How a nanobody meets the strand and helices of a JAB domain

A phenylalanine on a β-strand is the most distinctive feature of this site: a broad, greasy ring that two different loops of the binder can reach. The target is a JAB domain-containing protein from Sulfolobaceae, and the binder is a nanobody, the single variable domain of a heavy-chain antibody. Every structure and every verdict on binding below came out of computation, and nothing was measured at the bench.

Target sequence: MKKEKIGLLLNDNSIVFLDNISNKENSFEIDAKIFYKYLPKLKAIIHTHNESCEPSIIDEVNMIYWNVPWIITSKKCIKAYTISSFRVFEIDINSLISKELKDLLMKLL
Starting nanobody sequence: QVQLQESGGGLVQAGGSLRLSCAASGSIDDDDVVTWYRQAPGKQREWVATMEDDGEAVYASSVEGRFTLSRDNAKNTVYLQMNSLKPEDTAVYYCNLQADDDQYWGQGTQVTVSS

This is the structural model for those sequences.
Amino acid sequence: MKKEKIGLLLNDNSIVFLDNISNKENSFEIDAKIFYKYLPKLKAIIHTHNESCEPSIIDEVNMIYWNVPWIITSKKCIKAYTISSFRVFEIDINSLISKELKDLLMKLL
Amino acid sequence: QVQLQESGGGLVQAGGSLRLSCAASGSIDDDDVVTWYRQAPGKQREWVATMEDDGEAVYASSVEGRFTLSRDNAKNTVYLQMNSLKPEDTAVYYCNLQADDDQYWGQGTQVTVSS
């Protein structure tokens, strides 16, 4: 079973690649010290799924907690989300990333 | 603290070739991730290619088949071989090294492709 991965998309469009330290499907865990290190430059959090690009319940809880845009990718899809009034909304991924970066995320993560 | 230096940029006519080098002041570990980005005037930085920790390279669709990453462990250097260059490839090319959660950048090297 493929382990889900995490990336931090920064405002300069570079990516910090992180291992997901959770052993459970459709969950992730990152070191809070690493997150806060990059928080001032953080544009979005990137999370891989094995199948769909729809947020899980755990993803939605984490979206509220981190309060940043979220990109969910798999080999077949890539979608972007945000939170407003405790509801998850899909947003236009082209507003966050270029075509080239979208291509990277689908190939690498 | 790792320092990176890009080199090999220059002016070349369309259809030509260049080889960019990214030399590190220390060892590049097999687990380190090396990425090339580029930035054209008036555009945002864009990803070009990444060398993964398993030795596999992945490329942006716009450069796939024309650009090739390689590594020389003896020289702590990563290369980007750029063939069949197009004016659209004109940009400053930046090397990025990620070791664990730390990122290191070079100063960039200018590539200019004329018609």

Residues are numbered sequentially along each chain, not by an antibody scheme. The phenylalanine is the target's Phe17. Around it lie the strand residues Ser14, Ile15 and Val16, a helix carrying Ile34, Lys37 and Tyr38, and a second helix with Leu104, Lys107 and Leu108. The site is therefore greasy in the middle, with lysines on both helices.

In the starting design, Val33 of CDR1 and Gln98 of CDR3 met the target's Phe17, and Thr50, Glu52 and Val58 of CDR2 lay against its Leu108. Binder acids Asp101 and Asp102 paired with the target's Lys37, and binder Glu64 paired with its Lys107. The framework took part too: binder Arg45 formed a salt bridge with the target's Asp12, and binder Trp47 sat on its Leu104. Each design below changed one or two residues of the incumbent, the best design so far.

The first swap was D31K, in CDR1. The binder's Asp31 had no steady contact with the target, so the swap reversed a charge at the margin of the interface. Predicted binding was about the same, and the incumbent stayed as it was. Lys31 found no steady partner either, which probably explains why the reversal mattered so little.

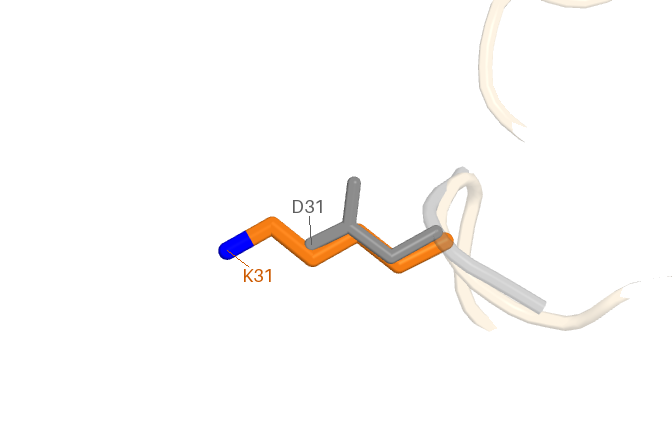
Close-up of D31K, with the old side chain in gray and the new one in orange; no target residue, which would be blue, is close enough to be drawn. Dashes in these pictures mark polar contacts in a single prediction; only those that persist from model to model count as bonds in the text.

The next design joined two CDR3 swaps, D101I/Q103I. The binder's Asp101 touched the target's Ile34, formed a salt bridge with Lys37 and made a hydrogen bond to Tyr38 through its own backbone. Binder Gln103 lay against the target's Val16, and its side chain hydrogen-bonded to the backbone of Ile15. The pair was predicted to bind about as well as the incumbent, which was kept. Ile101 held on to Ile34 and the backbone bond, and Ile103 still covered Val16, but the salt bridge and the side-chain hydrogen bond were gone. Greasy contact may have made up for the lost polar bonds, though the two swaps were not separated.

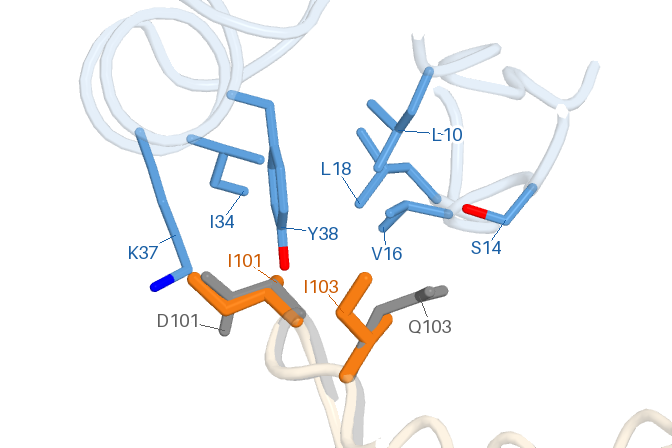
Close-up of D101I/Q103I with the target's Leu10, Ser14, Val16, Leu18, Ile34, Lys37 and Tyr38.

Y59L changed a CDR2 residue whose listed contact was a hydrogen bond from its backbone to the target's Lys107. No real change in affinity was expected, and the incumbent was retained. Leu59 made the same backbone bond. Since that bond does not depend on the side chain, losing the tyrosine ring plausibly cost little.

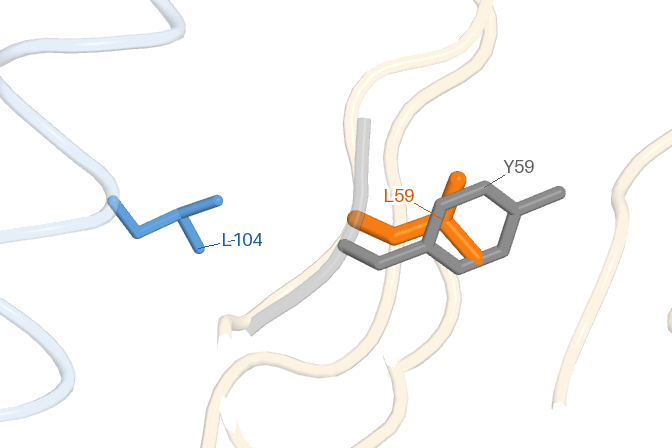
Close-up of Y59L with the target's Leu104.

T50I/E52D altered two CDR2 residues that both rested against the target's Leu108. Here the design was predicted to bind better, so it became the new incumbent, carrying Ile50 and Asp52. Ile50 now reached the target's Phe17 as well as Leu108, while Asp52 had no steady contact. Binder Asp53 also came near the target's Asp19, a pairing of like charges that should not help. The likeliest source of the gain is the larger greasy side chain at position 50, but the swaps came together and neither can be given sole credit.

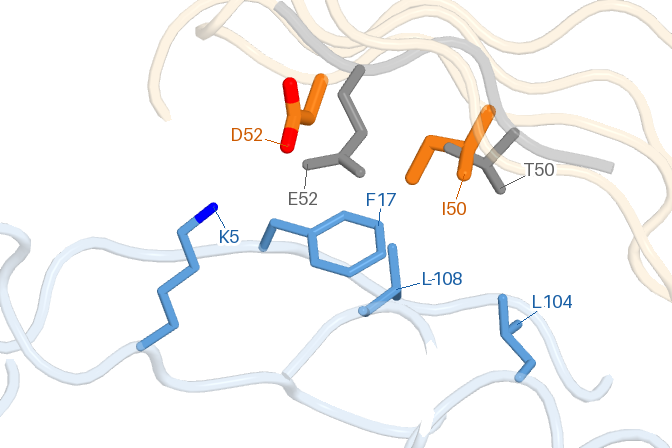
Close-up of T50I/E52D with the target's Lys5, Phe17, Leu104 and Leu108.

I50F put an aromatic ring where the incumbent's Ile50 met the target's Phe17 and Leu108. This swap was expected to reduce affinity, and Ile50 was kept. Phe50 touched the same two residues, binder Val58 gained contact with the target's Leu104, and binder Asp53 no longer crowded Asp19. On paper those contacts look no poorer, so they do not explain the loss; a bulky ring may simply suit this spot less well than isoleucine.

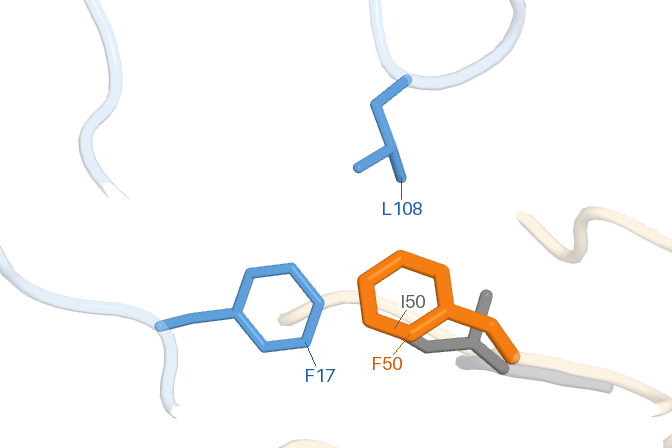
Close-up of I50F with the target's Phe17 and Leu108.

Two CDR3 glutamines changed together in Q98F/Q103Y. Binder Gln98 covered the target's Val16 and Phe17 and hydrogen-bonded through its side chain to the backbone of Phe17. Binder Gln103 covered Val16 and bonded in the same way to the backbone of Ile15. Predicted binding was far weaker, and both glutamines stayed. The modelling could not place either new side chain reliably, so there are no new contacts to read. One plausible factor is that phenylalanine cannot make the hydrogen bond that Gln98 made, though the share of each swap is unknown.

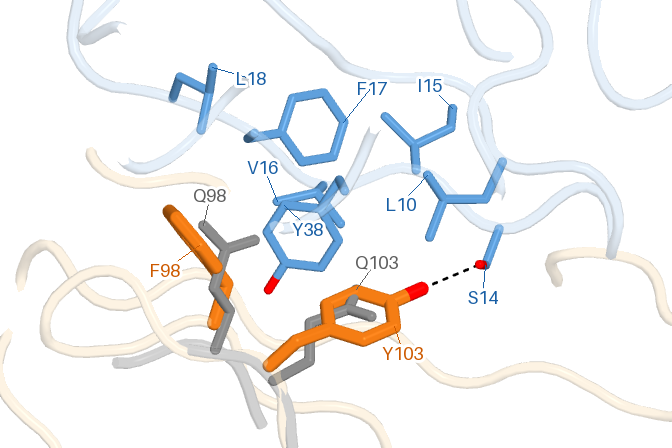
Close-up of Q98F/Q103Y with the target's Leu10, Ser14, Ile15, Val16, Phe17, Leu18 and Tyr38.

Y59N/D101R paired a CDR2 swap with one in CDR3. In the incumbent, binder Tyr59 gave its backbone hydrogen bond to the target's Lys107. Binder Asp101 touched Ile34, formed a salt bridge with Lys37 and made backbone hydrogen bonds to Lys37 and Tyr38. The design was predicted to bind worse and was set aside. Asn59 kept only a faint contact with Lys107. Arg101 still touched Ile34 and paired with the target's Asp31, but its salt bridge with Lys37 was gone, as was the hydrogen bond from binder Gln103 to Ile15. A positive side chain near a lysine is a likely cost, although Asn59 may have contributed.

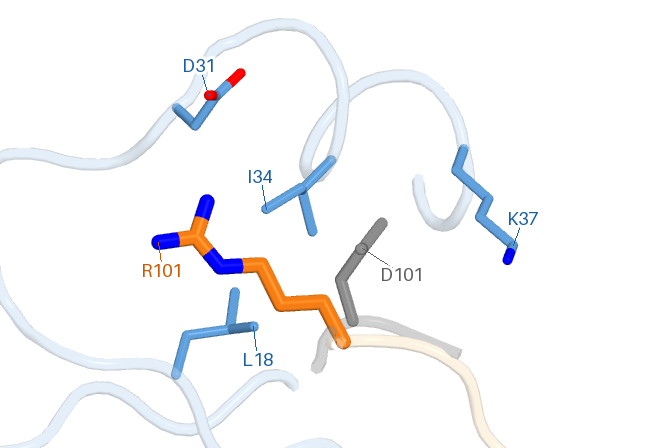
Close-up of D101R with the target's Leu18, Asp31, Ile34 and Lys37.

D54E/Y59L returned to CDR2. Binder Asp54 formed a salt bridge with the target's Lys2, and binder Tyr59 made its usual backbone bond to Lys107. Together the swaps left predicted binding level with the incumbent, which did not change. Glu54 had no steady contact, while Leu59 again kept the backbone bond. The salt bridge to Lys2 was apparently worth little.

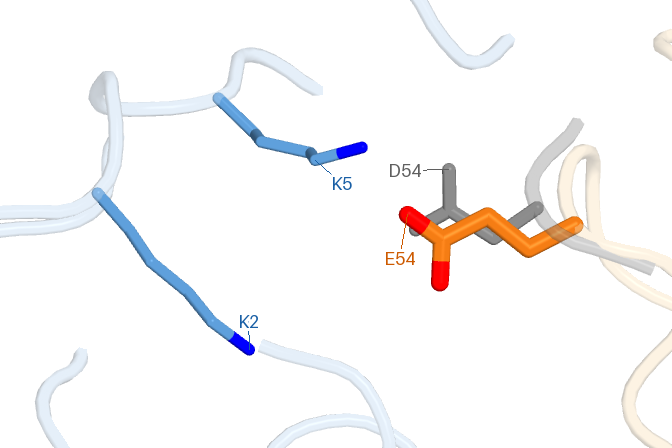
Close-up of D54E with the target's Lys2 and Lys5.

I50Y/D52N revisited the pair of positions changed earlier. Binder Ile50 lay on the target's Phe17 and Leu108, and binder Asp52 had no steady contact. This combination was expected to hurt, and the incumbent held. Tyr50 met the same two target residues, and Asn52 remained without a partner. Once more the listed contacts do not account for the drop. As with Phe50, an aromatic ring may fit less well here, though Asn52 changed at the same time.

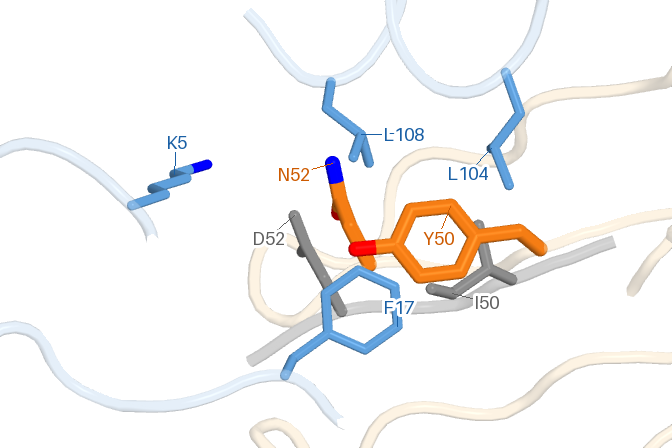
Close-up of I50Y/D52N with the target's Lys5, Phe17, Leu104 and Leu108.

D52T/V58L tested two more CDR2 swaps at once. Asp52 was still without a steady contact, and binder Val58 lay against the target's Lys107 and Leu108. Affinity was predicted to be much the same, so neither swap was carried forward. Thr52 only grazed Leu108, and Leu58 covered the same two residues as valine had. Trading one greasy side chain for another probably kept what mattered at position 58.

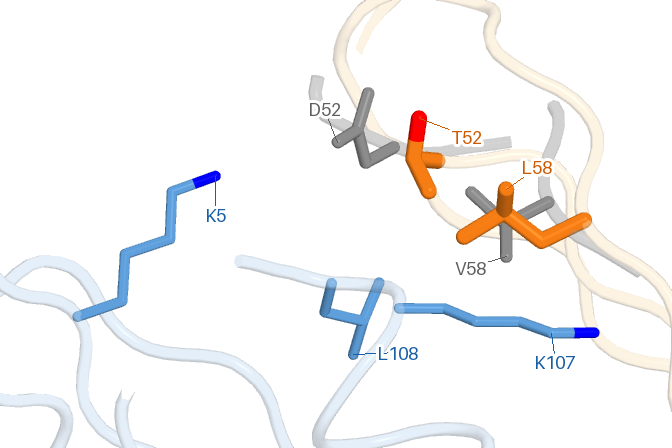
Close-up of D52T/V58L with the target's Lys5, Lys107 and Leu108.

V33I was a single swap in CDR1, where binder Val33 rested against the target's Phe17. The swap was predicted to strengthen binding, and the incumbent now carried Ile33 along with Ile50 and Asp52. Ile33 met the same phenylalanine. It is slightly larger than valine and just as greasy, so it may cover more of the ring.

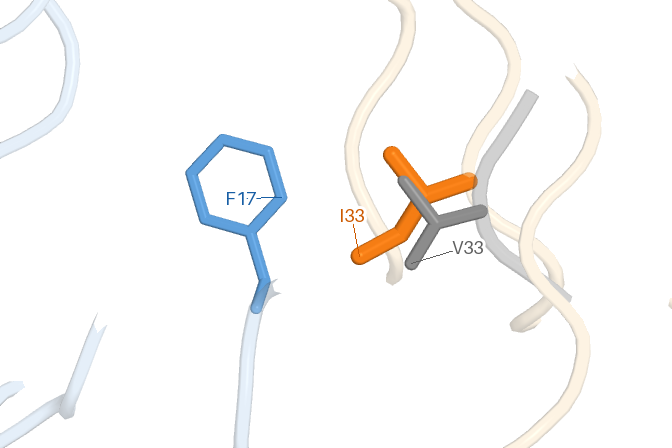
Close-up of V33I with the target's Phe17.

I33Q kept a side chain of fair length at that position but made it polar. Binder Ile33 had been lying on the target's Phe17. Predicted binding was weaker, and Ile33 stayed. Gln33 still touched Phe17, so contact alone was not enough; a polar amide is probably a poorer match for a greasy ring.

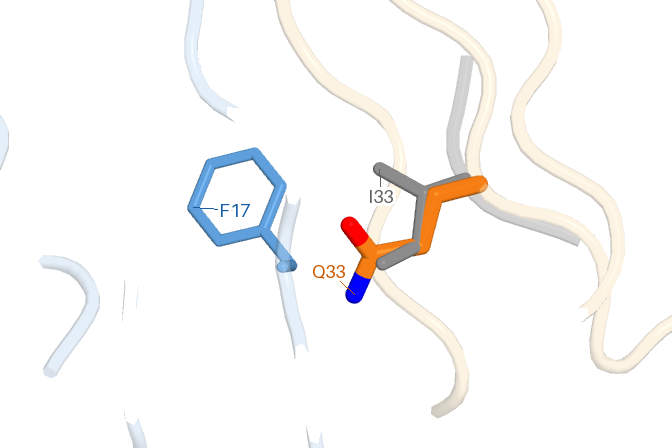
Close-up of I33Q with the target's Phe17.

Q98N/A99R went back to CDR3. Binder Gln98 covered the target's Val16 and Phe17 and hydrogen-bonded to the backbone of Phe17, while its neighbor Ala99 had no steady contact. The design was predicted to bind about equally well, and the incumbent was unchanged. Asn98 kept all of those contacts, and Arg99 found no steady partner. Elsewhere, binder Asp101 shifted its contacts toward the target's Leu18 and Asp19, and binder Trp47 lost its contact with Glu100. Asparagine carries the same amide group as glutamine, which may be why position 98 tolerated it.

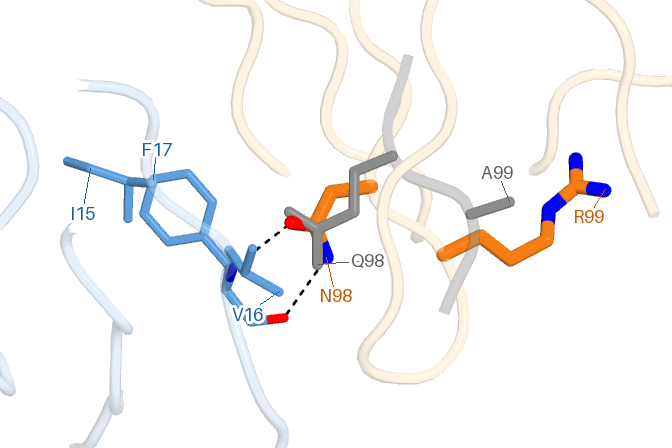
Close-up of Q98N/A99R with the target's Ile15, Val16 and Phe17.

D53E lengthened an acid in CDR2. Binder Asp53 formed a salt bridge with the target's Lys5 but also sat near the like-charged Asp19. No meaningful difference in binding was predicted, and Asp53 remained. Glu53 kept both the attraction and the repulsion, as expected of a swap that preserves the charge.

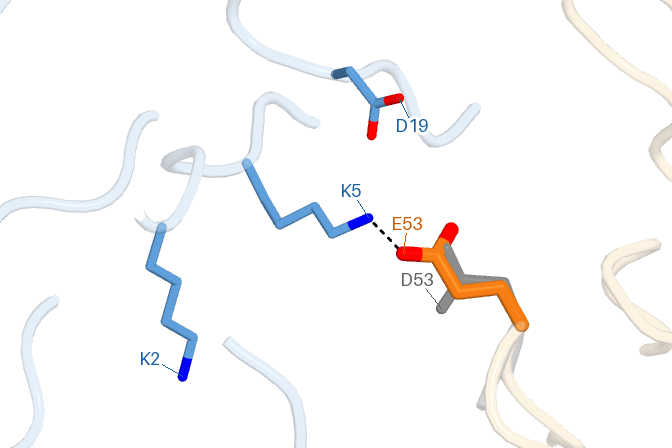
Close-up of D53E with the target's Lys2, Lys5 and Asp19.

V58L now appeared alone. In the current incumbent, binder Val58 lay against the target's Lys107. Predicted binding again came out about the same, and valine was kept. Leu58 spread over Leu104, Lys107 and Leu108, but the backbone hydrogen bond from binder Tyr59 to Lys107 disappeared. The wider greasy contact and the lost bond may have roughly cancelled.

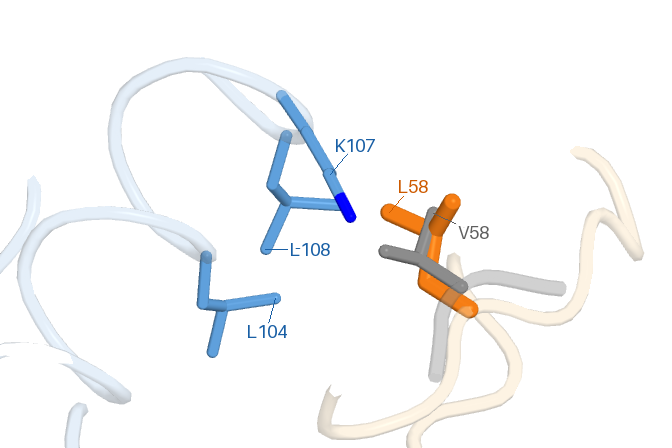
Close-up of V58L with the target's Leu104, Lys107 and Leu108.

I33N placed a short polar side chain where binder Ile33 covered the target's Phe17. The swap was predicted to weaken binding and was not kept. Asn33 made only slight contact with Phe17, and binder Trp47 lost its contact with the target's Glu100. A small polar group probably leaves the greasy ring poorly covered.

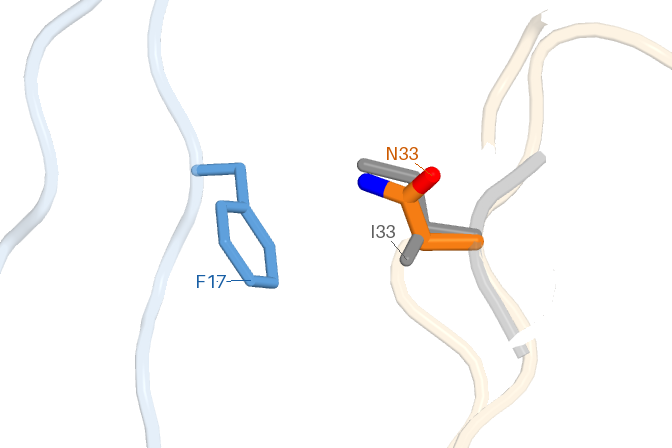
Close-up of I33N with the target's Phe17.

Q98M/Q103F changed both CDR3 glutamines again, when each still covered the target's Val16 and hydrogen-bonded to the strand backbone, Gln98 at Phe17 and Gln103 at Ile15. The design was expected to bind far worse, and the incumbent stood. Neither new side chain could be placed with confidence. Methionine and phenylalanine both lack the amide needed to replace those side-chain bonds, which may be part of the reason, but the two effects cannot be told apart.

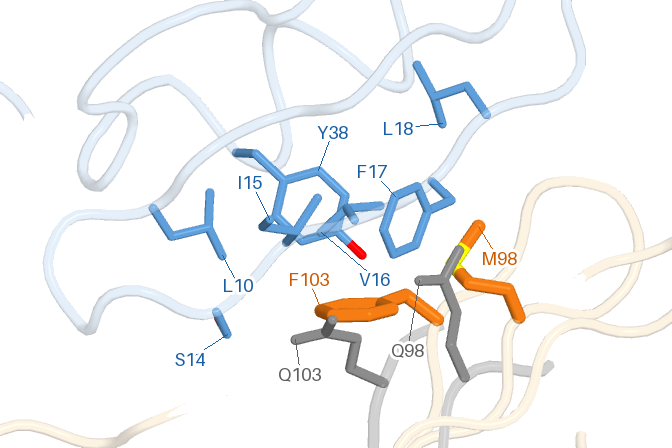
Close-up of Q98M/Q103F with the target's Leu10, Ser14, Ile15, Val16, Phe17, Leu18 and Tyr38.

I33F/D53L joined a CDR1 swap to one in CDR2. Binder Ile33 lay on the target's Phe17, and binder Asp53 held its salt bridge with Lys5 close to Asp19. Predicted binding was weaker, so both original residues stayed. Phe33 still met Phe17, but Leu53 had no steady contact, and binder Trp47 again lost Glu100. The missing charge pair with Lys5 is a reasonable suspect, yet the aromatic ring at position 33 could also be to blame.

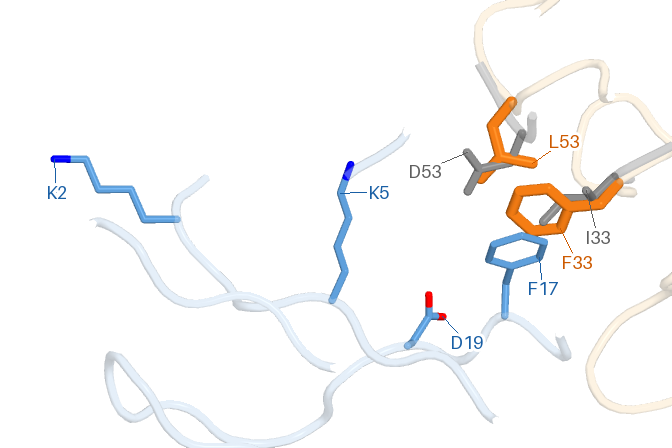
Close-up of I33F/D53L with the target's Lys2, Lys5, Phe17 and Asp19.

The best design overall was therefore the starting nanobody with V33I, T50I and E52D. It was predicted to bind better than the start, through a modelled interface held with moderate confidence.

Final nanobody sequence: QVQLQESGGGLVQAGGSLRLSCAASGSIDDDDIVTWYRQAPGKQREWVAIMDDDGEAVYASSVEGRFTLSRDNAKNTVYLQMNSLKPEDTAVYYCNLQADDDQYWGQGTQVTVSS

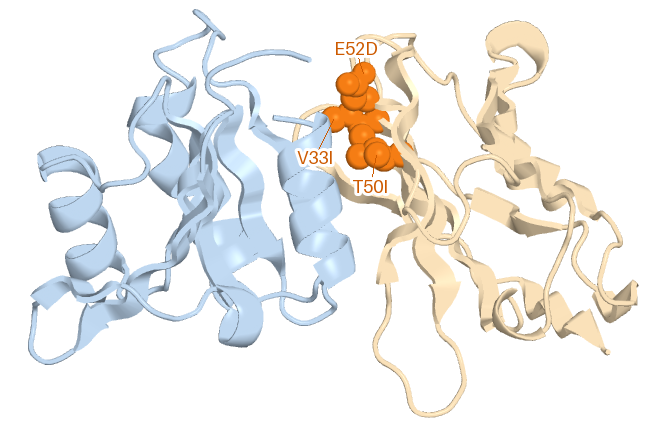
The whole final complex, with the target in pale blue, the binder in pale orange and the side chains that differ from the start as orange spheres.

What the predictions favor for this target is a greasy center with polar contacts around it. Binder positions 33 and 50 carry that center, against the target's Phe17 and, for position 50, Leu108 as well. Both seem to want isoleucine. At 33, valine was predicted to be weaker and the polar swaps weaker still to recommend; at 50, aromatic rings were predicted to be worse even though they touched the same residues. Position 58 accepted either valine or leucine.

In CDR3, the predictions favor an amide at position 98, where glutamine and asparagine both reached the backbone of Phe17. Large or greasy replacements there are best avoided, with the caution that they were only seen alongside aromatic swaps at 103. Position 103 itself accepted isoleucine in one pairing. Near the target's Lys37, an acid at 101 is a sensible choice and arginine a doubtful one, although isoleucine was tolerated there in company with another swap. An acid at 53 suits Lys5, and aspartate and glutamate served equally well.

Other positions look permissive. Leucine was accepted at 59, where the backbone makes the bond, and swaps at 31 and 54 changed little in the predictions. The broader lesson is that touching the right residue is not enough: the side chain's size and polarity must also suit what it touches.